Ranking nanobody mutants against 2-iminobutanoate/2-iminopropanoate deaminase

The target was 2-iminobutanoate/2-iminopropanoate deaminase, with this sequence: MNKHNKKTPVKTALFASKAPLEWAIVNNGTLYTAQIPIDDTGVVVAGGIEAQTRQTFNNLVHTLECAGESLDSVLQVLIYVTDREYLKTVNEVYAEYFSAPYPNRAAMVVAGLAREEILVEFVVYASATNAMIDSAAP

The starting nanobody, numbered sequentially along its chain, was: EVQLVESGGGLVQPGRSLTLSCAASGFTLFFLWMGWYRQAPGKQRELVAAIYFSLTDYADSVKGRFTISRDNAKNSIYLQMNSLRPEDTALYYCAAATIEKSRYSYYWGQGTQVTVSS

Computed backbone of the complex, before any changes:
Amino acid sequence: MNKHNKKTPVKTALFASKAPLEWAIVNNGTLYTAQIPIDDTGVVVAGGIEAQTRQTFNNLVHTLECAGESLDSVLQVLIYVTDREYLKTVNEVYAEYFSAPYPNRAAMVVAGLAREEILVEFVVYASATNAMIDSAAP
Amino acid sequence: EVQLVESGGGLVQPGRSLTLSCAASGFTLFFLWMGWYRQAPGKQRELVAAIYFSLTDYADSVKGRFTISRDNAKNSIYLQMNSLRPEDTALYYCAAATIEKSRYSYYWGQGTQVTVSS
């Protein structure tokens, strides 16, 4: 039986892509996701690198919660920015979201991302041992 | 400094409508969750409606009459309240949540009064 070899999509409320992708896949106790700074209508948020970084984080948090996980489950973050000068702001926001122990991390400056208006993208690997949606309501 | 400011409350007759607004200042659209609570005199505060990304949730007592919506461009959420009843009389609060240091942080407005009476 190949139950551990199946890729299991995570159902999210992120705006559905018309491209052939899932926002997250779980396999063998690991969650795989890539996150971009879109709002709930699929539009890249205004406000430059700070706003885009915060939206990308919030999309990540939502995706992890849909899988029954949290930022504490994150193992590795690959950070892609389109300009080296963005890394300062990304690091400041990053430090607001994470607490120790921190995930492993790499940061790269790239010539561009899939959409011209996107300044930052995260590729994230997390442990995934639950499949439960939690509520943010107080 | 993050502030949530409600508006649109008032005195209305039963069966009429009101629209409540909540504007967030000090932040752009960074809240994971936003919602409306209400508290009538002598009652516990109760959730009325919430929005979390594209997902909405409503108290049973308001389903079909109230609609929550969000305007990302204005950093605002709204509560459309139709077919108002005297039991909808309450102080209505806007609330929001975000993540700080792997923890939820919550923000509350000061409230706007809705009074439904003849």

Every structure and every effect on binding here came from prediction, so take them as presumably sensible guesses, since nothing was measured.

We began with Tyr104Ala, in the binder's CDR3, which gave a large predicted loss. The tyrosine had hydrogen-bonded to the target's Glu65 while resting against that residue and Ala136. Alanine has neither the hydroxyl nor the ring for that job, and the mutant could not be placed reliably on the target. The starting design remained the parent.

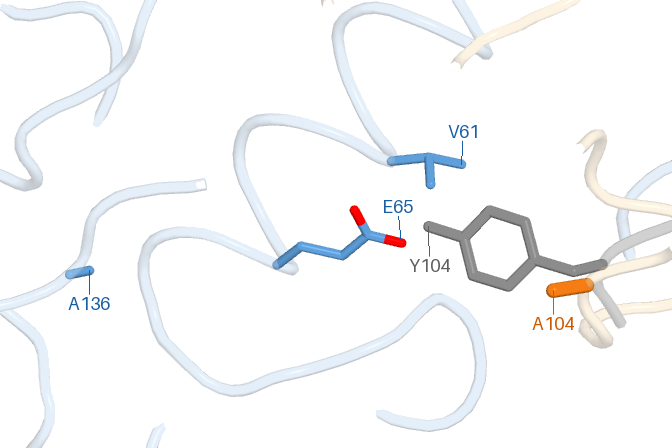
Tyr104Ala is shown near target Val61, Glu65 and Ala136, with the old side chain gray, the new one orange and the target's residues blue. Dashes in these pictures mark polar contacts in a single prediction; the text counts only contacts that most of the models share.

Phe30Asn/Glu100Tyr changed CDR1 and CDR3 together, and the modelled interaction got stronger. Phe30 had lain against target Ala51. Asparagine instead met Arg54 and hydrogen-bonded to Gln55, keeping the backbone bond to Asn58. At binder position 100, a glutamate that only grazed target Glu96 became a tyrosine resting on it, which may also have relieved repulsion between like charges. Either mutation could have been responsible, and both went into the new parent.

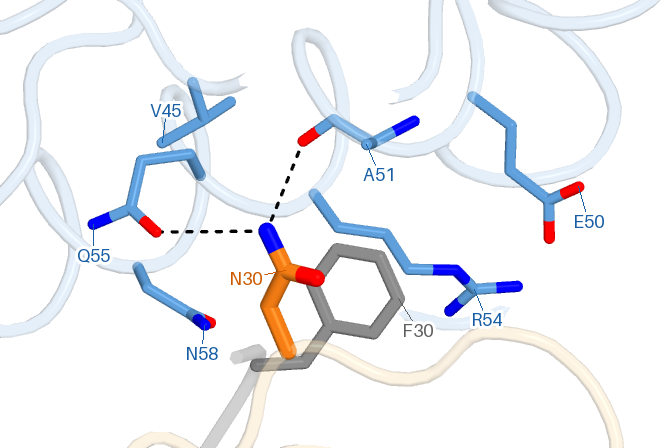
Phe30Asn is shown among target Val45, Glu50, Ala51, Arg54, Gln55 and Asn58.

Ser102Arg, in CDR3, was expected to hurt badly. In the parent, this serine made hydrogen bonds to the target's Asp72 and Ser99, and its backbone paired with that of Tyr97. With arginine, no dependable binding arrangement emerged. A positive charge near an aspartate might look attractive, but the long side chain probably could not fit into such a close network.

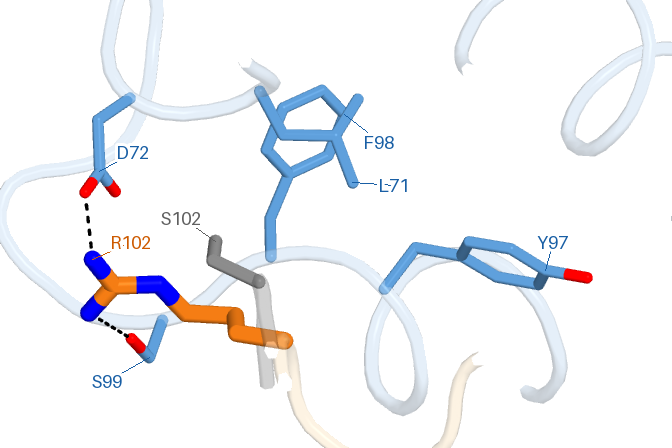
Ser102Arg is shown with target Leu71, Asp72, Tyr97, Phe98 and Ser99.

In CDR2, Tyr52Asn/Phe53Thr brought a large predicted loss. Tyr52 had hydrogen-bonded to target His62 and Glu65, while Phe53 covered target Leu14, Asn58, Asn59 and His62. Short polar side chains presumably could not span the surface these rings reached. The mutant's position on the target was uncertain, though, and the damage could not be divided between the mutations.

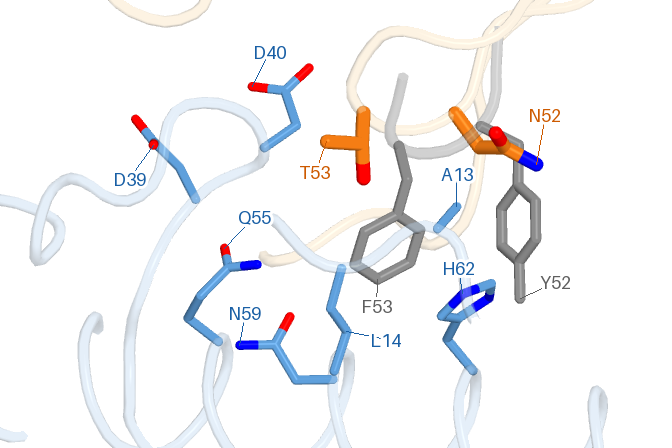
Tyr52Asn/Phe53Thr is laid onto the parent's pose beside target Ala13, Leu14, Asp39, Asp40, Gln55, Asn59 and His62.

With Leu32Ser, in CDR1, the modelled interaction got much weaker. Leucine had sat against Asn58 and Val61 on a target helix, whereas serine only brushed Asn58. The binder's Tyr52 also lost its hydrogen bond to target His62. This suggested that leucine's nonpolar bulk both covered the helix and helped hold neighboring contacts in place.

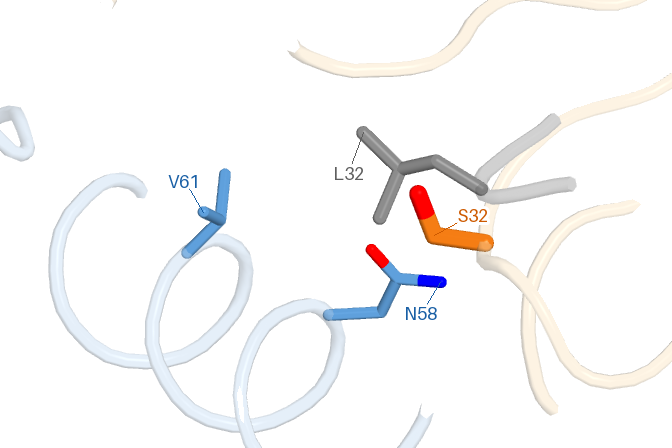
Leu32Ser is shown beside target Asn58 and Val61.

Ser54His, in CDR2, produced a predicted gain. Serine had hardly reached the target's Ala13 and Asp40. Histidine lay against both and hydrogen-bonded to the backbone of Ala13, so a larger side chain that was still polar seemed to suit the gap. Elsewhere, binder Trp33 picked up contacts with target Ala136, Ala137 and Pro138, although binder Tyr52 no longer leaned on His62. This mutant became the parent.

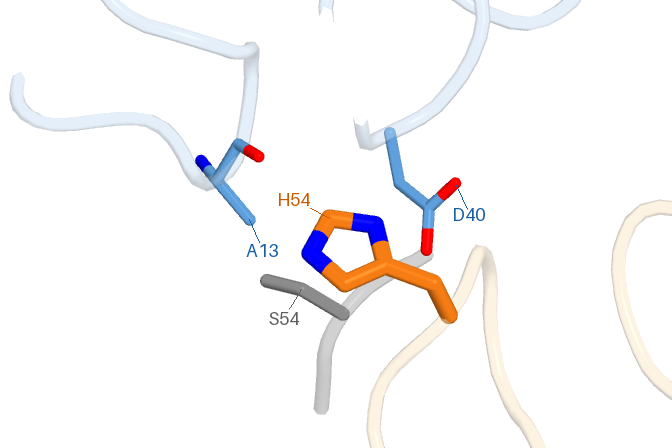
Ser54His is shown with target Ala13 and Asp40.

Trp33Tyr, in CDR1, was expected to hurt. Tryptophan had covered Ala136, Ala137 and Pro138 at the target's C-terminus, but tyrosine found no lasting contact. The binder's Tyr37, Tyr52 and Tyr104 also lost contacts along that tail. Being aromatic was apparently not enough here, and the broader face of tryptophan may have been what held the tail.

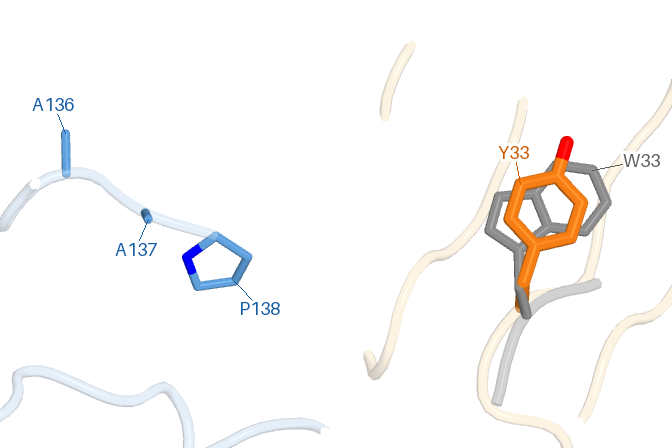
Trp33Tyr is shown near target Ala136, Ala137 and Pro138.

Next came Arg103Gln in CDR3, and the modelled interaction weakened. Arginine had formed a salt bridge with target Asp72, which the shorter, neutral glutamine scarcely reached. Losing that charge pair was the simplest explanation, although binder Asn30 also lost its bond to target Gln55, and binder Tyr104 came away from Asp134 and Ser135.

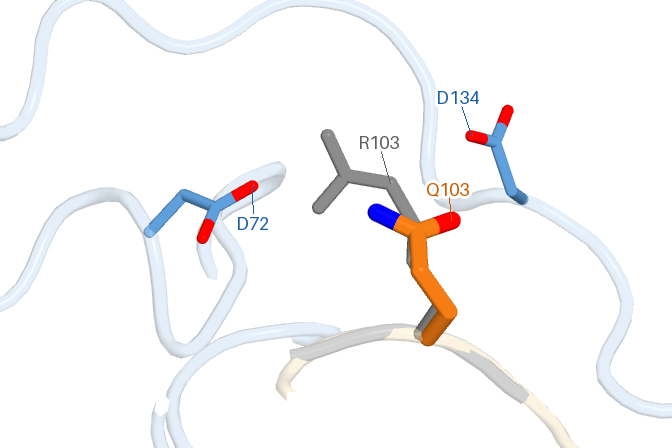
Arg103Gln is shown with target Asp72 and Asp134.

For Leu55His, in CDR2, the predicted loss was large. Leucine had rested on target Ala13, and histidine only skimmed it. The neighboring His54 gained a hydrogen bond to the backbone of target Asp40, but binder Trp33 lost its hold on the tail. Alanine's side chain is just a methyl group, which plausibly suited leucine better than a polar ring.

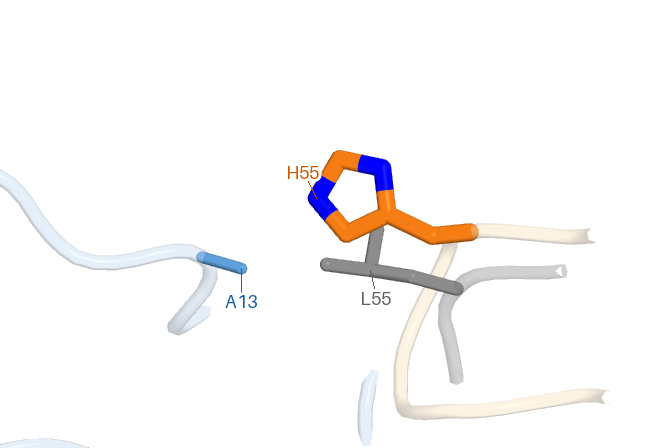
Leu55His is shown beside target Ala13.

Phe53Met, in the same loop, made the modelled interaction weaker. Phenylalanine had touched target Ala13, Leu14, Asn59 and His62, bridging a loop and a helix. Methionine kept Leu14 and reached Asp40 but let go of the helix, and binder Tyr52 traded its hydrogen bond to His62 for simple packing. A flexible hydrophobic chain seemed a poor substitute for a flat ring.

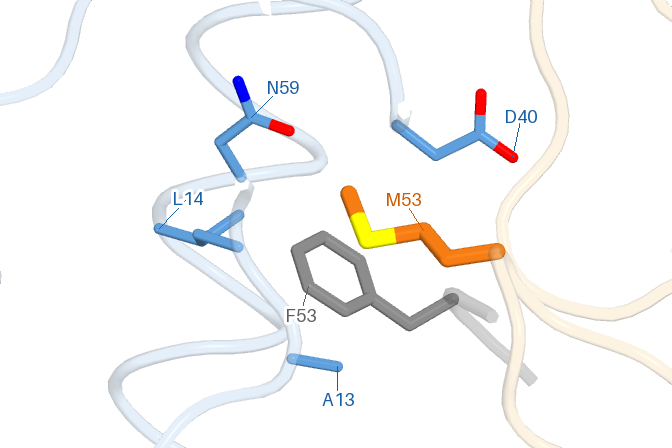
Phe53Met is shown with target Ala13, Leu14, Asp40 and Asn59, with the parent laid onto the mutant's pose.

The CDR3 mutant Ile99Leu/Tyr100Ser was expected to hurt a great deal. Ile99 had nestled against target Val61 and Tyr97, and Tyr100 against target Glu96. The mutant yielded no trustworthy complex, so there were no new contacts to compare. The altered branching at position 99, the missing ring at position 100, or both could have spoiled the fit.

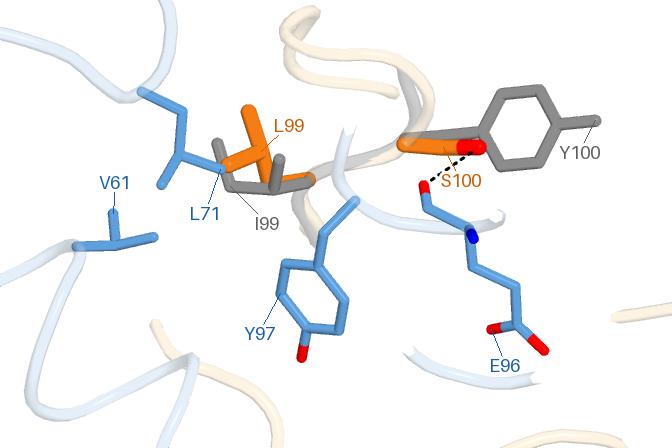
Ile99Leu/Tyr100Ser is shown among target Val61, Leu71, Glu96 and Tyr97.

Tyr52Ser, in CDR2, led to a predicted loss. Tyrosine's hydrogen bonds to target His62 and Glu65 disappeared, along with its contact with Ala136, and serine found no stable partner. Binder Phe53 and Asn72 gained contacts with target Asp40, while binder Tyr104 and Tyr106 lost some with the tail. Serine also carries a hydroxyl, but presumably held it too far from the helix.

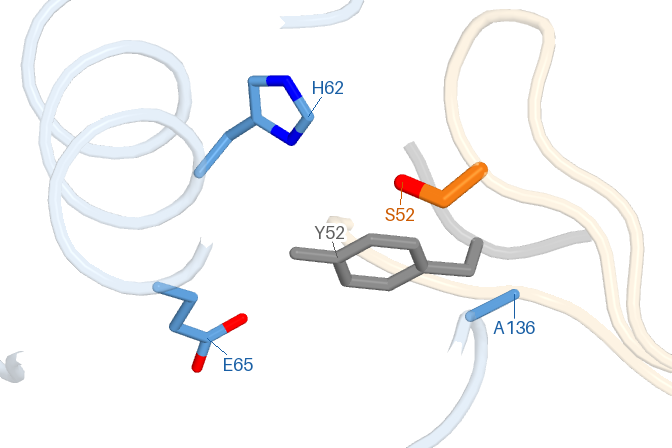
Tyr52Ser is shown with target His62, Glu65 and Ala136.

Ala95Leu, at the base of the binder's CDR3, weakened the modelled interaction. Alanine had been just within reach of target Pro138, and leucine, despite its size, made no consistent contact. Binder Thr28, Phe53 and His54 gained contacts, but Trp33 and Tyr37 lost some with the target's tail. The extra bulk may have acted indirectly, by disturbing the surface on which the tail lay.

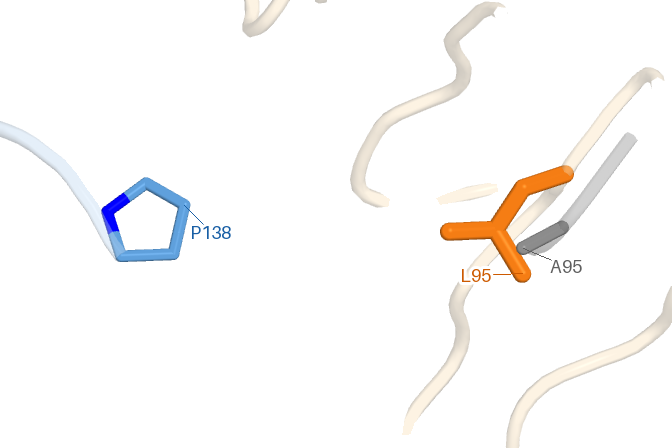
The binder's Ala95Leu is shown near target Pro138.

Leu55Val/Tyr100Trp, spanning CDR2 and CDR3, gave a large predicted loss. The shorter valine no longer held target Ala13, while tryptophan lay on target Glu96 as tyrosine had. Binder Tyr52 also lost contact with Ala136. Taken with Leu55His, this cast suspicion on position 55, but a cost from the bulkier tryptophan could not be excluded.

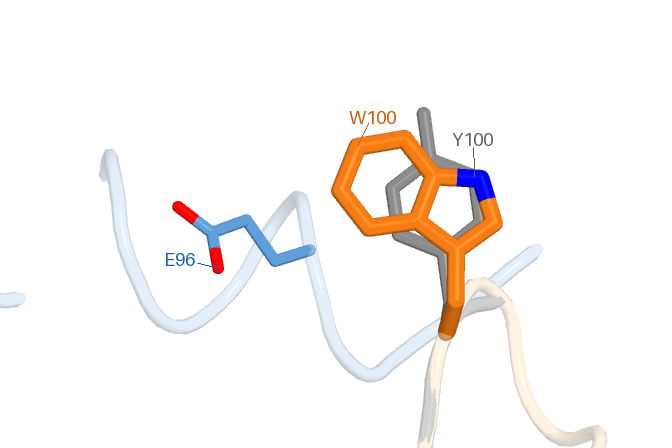
Tyr100Trp is shown beside target Glu96.

Leu29Gly, in CDR1, was expected to help. Leucine had only grazed target Arg54, and glycine likewise made just glancing contact with Ala51 and Arg54. The difference appeared in its neighbors: Phe27 now lay against target Arg54, and Thr28 met target Glu50 and bonded to Arg54 through its backbone. Glycine's small size or flexibility probably let the loop settle onto the helix. Binder Trp33, Tyr37 and Tyr52 gave up some tail contacts, but this mutant became the parent.

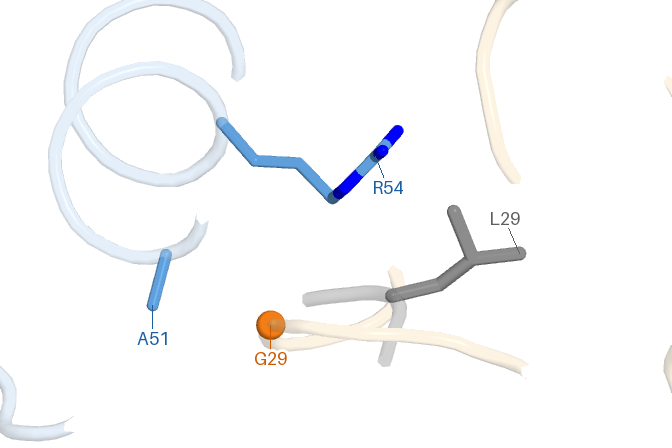
Leu29Gly is shown with target Ala51 and Arg54, with the earlier binder laid onto the mutant's pose.

With Gly29Trp at that same position, the modelled interaction got weaker. Tryptophan itself pressed against target Glu50, Ala51 and Arg54, yet the contacts that binder Phe27 and Thr28 had just gained disappeared. Glycine thus outranked both leucine and tryptophan, which suggested that leaving room for the loop mattered more than contact from this side chain.

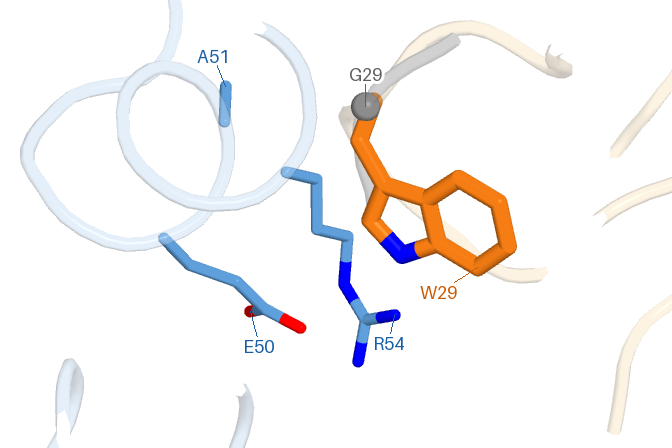
Gly29Trp is shown near target Glu50, Ala51 and Arg54.

Thr98Ile, in CDR3, resulted in a predicted loss. Threonine had lightly touched target Arg54 and Tyr97, and isoleucine had no persistent contact, while binder Phe53 gained one with target Ala13. These small changes in contact did not explain the result.

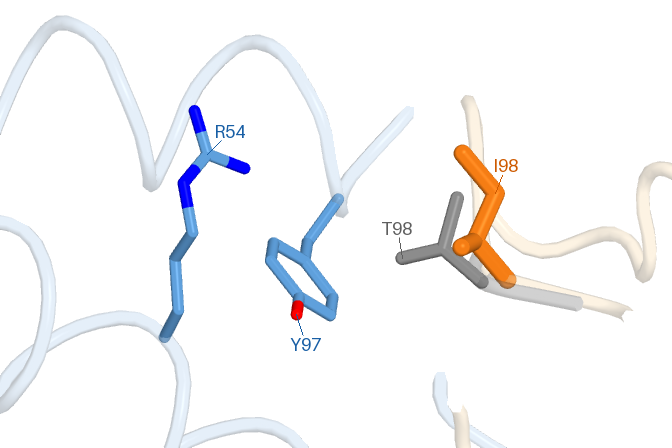
Thr98Ile is shown with target Arg54 and Tyr97.

The best design overall therefore carried Leu29Gly/Phe30Asn/Ser54His/Glu100Tyr. It showed a large predicted gain over the start, and its interface was modelled with confidence. Its sequence was: EVQLVESGGGLVQPGRSLTLSCAASGFTGNFLWMGWYRQAPGKQRELVAAIYFHLTDYADSVKGRFTISRDNAKNSIYLQMNSLRPEDTALYYCAAATIYKSRYSYYWGQGTQVTVSS

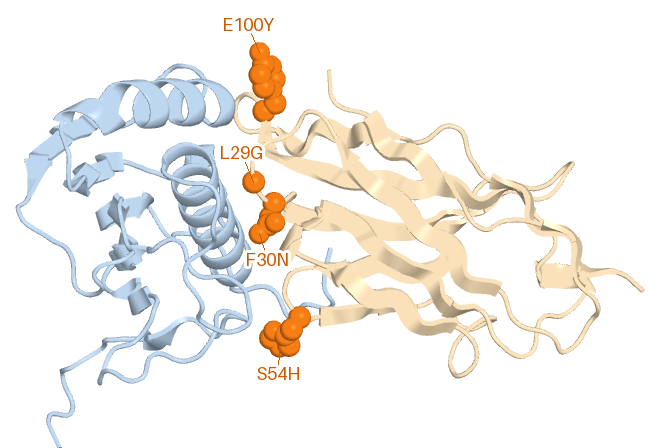
The whole final complex is shown with the target pale blue, the binder pale orange and the side chains that differ from the start as orange spheres.

So what did this target want from a binder? In CDR1, the predictions favored glycine at 29, apparently to let Phe27 and Thr28 approach the target helix, along with a hydrophobic leucine at 32 and a broad tryptophan at 33. In CDR2, they favored a tyrosine at 52 that reached target His62 and Glu65, a flat phenylalanine at 53, a hydrogen-bonding histidine at 54, and leucine at 55 against target Ala13.

In CDR3, they favored a small polar serine at 102, a positive arginine at 103 facing target Asp72, and tyrosine at 104 facing target Glu65. The binder's polar Asn30, branched Ile99 and aromatic Tyr100 also belonged to the preferred interface, though none was changed alone.

The predictions argued against adding bulk at binder positions 29, 95 and 102, putting isoleucine at 98, or trimming the rings and leucines that already reached the target. They also favored judging a side chain by what happened to its neighbors as well as by what it touched itself.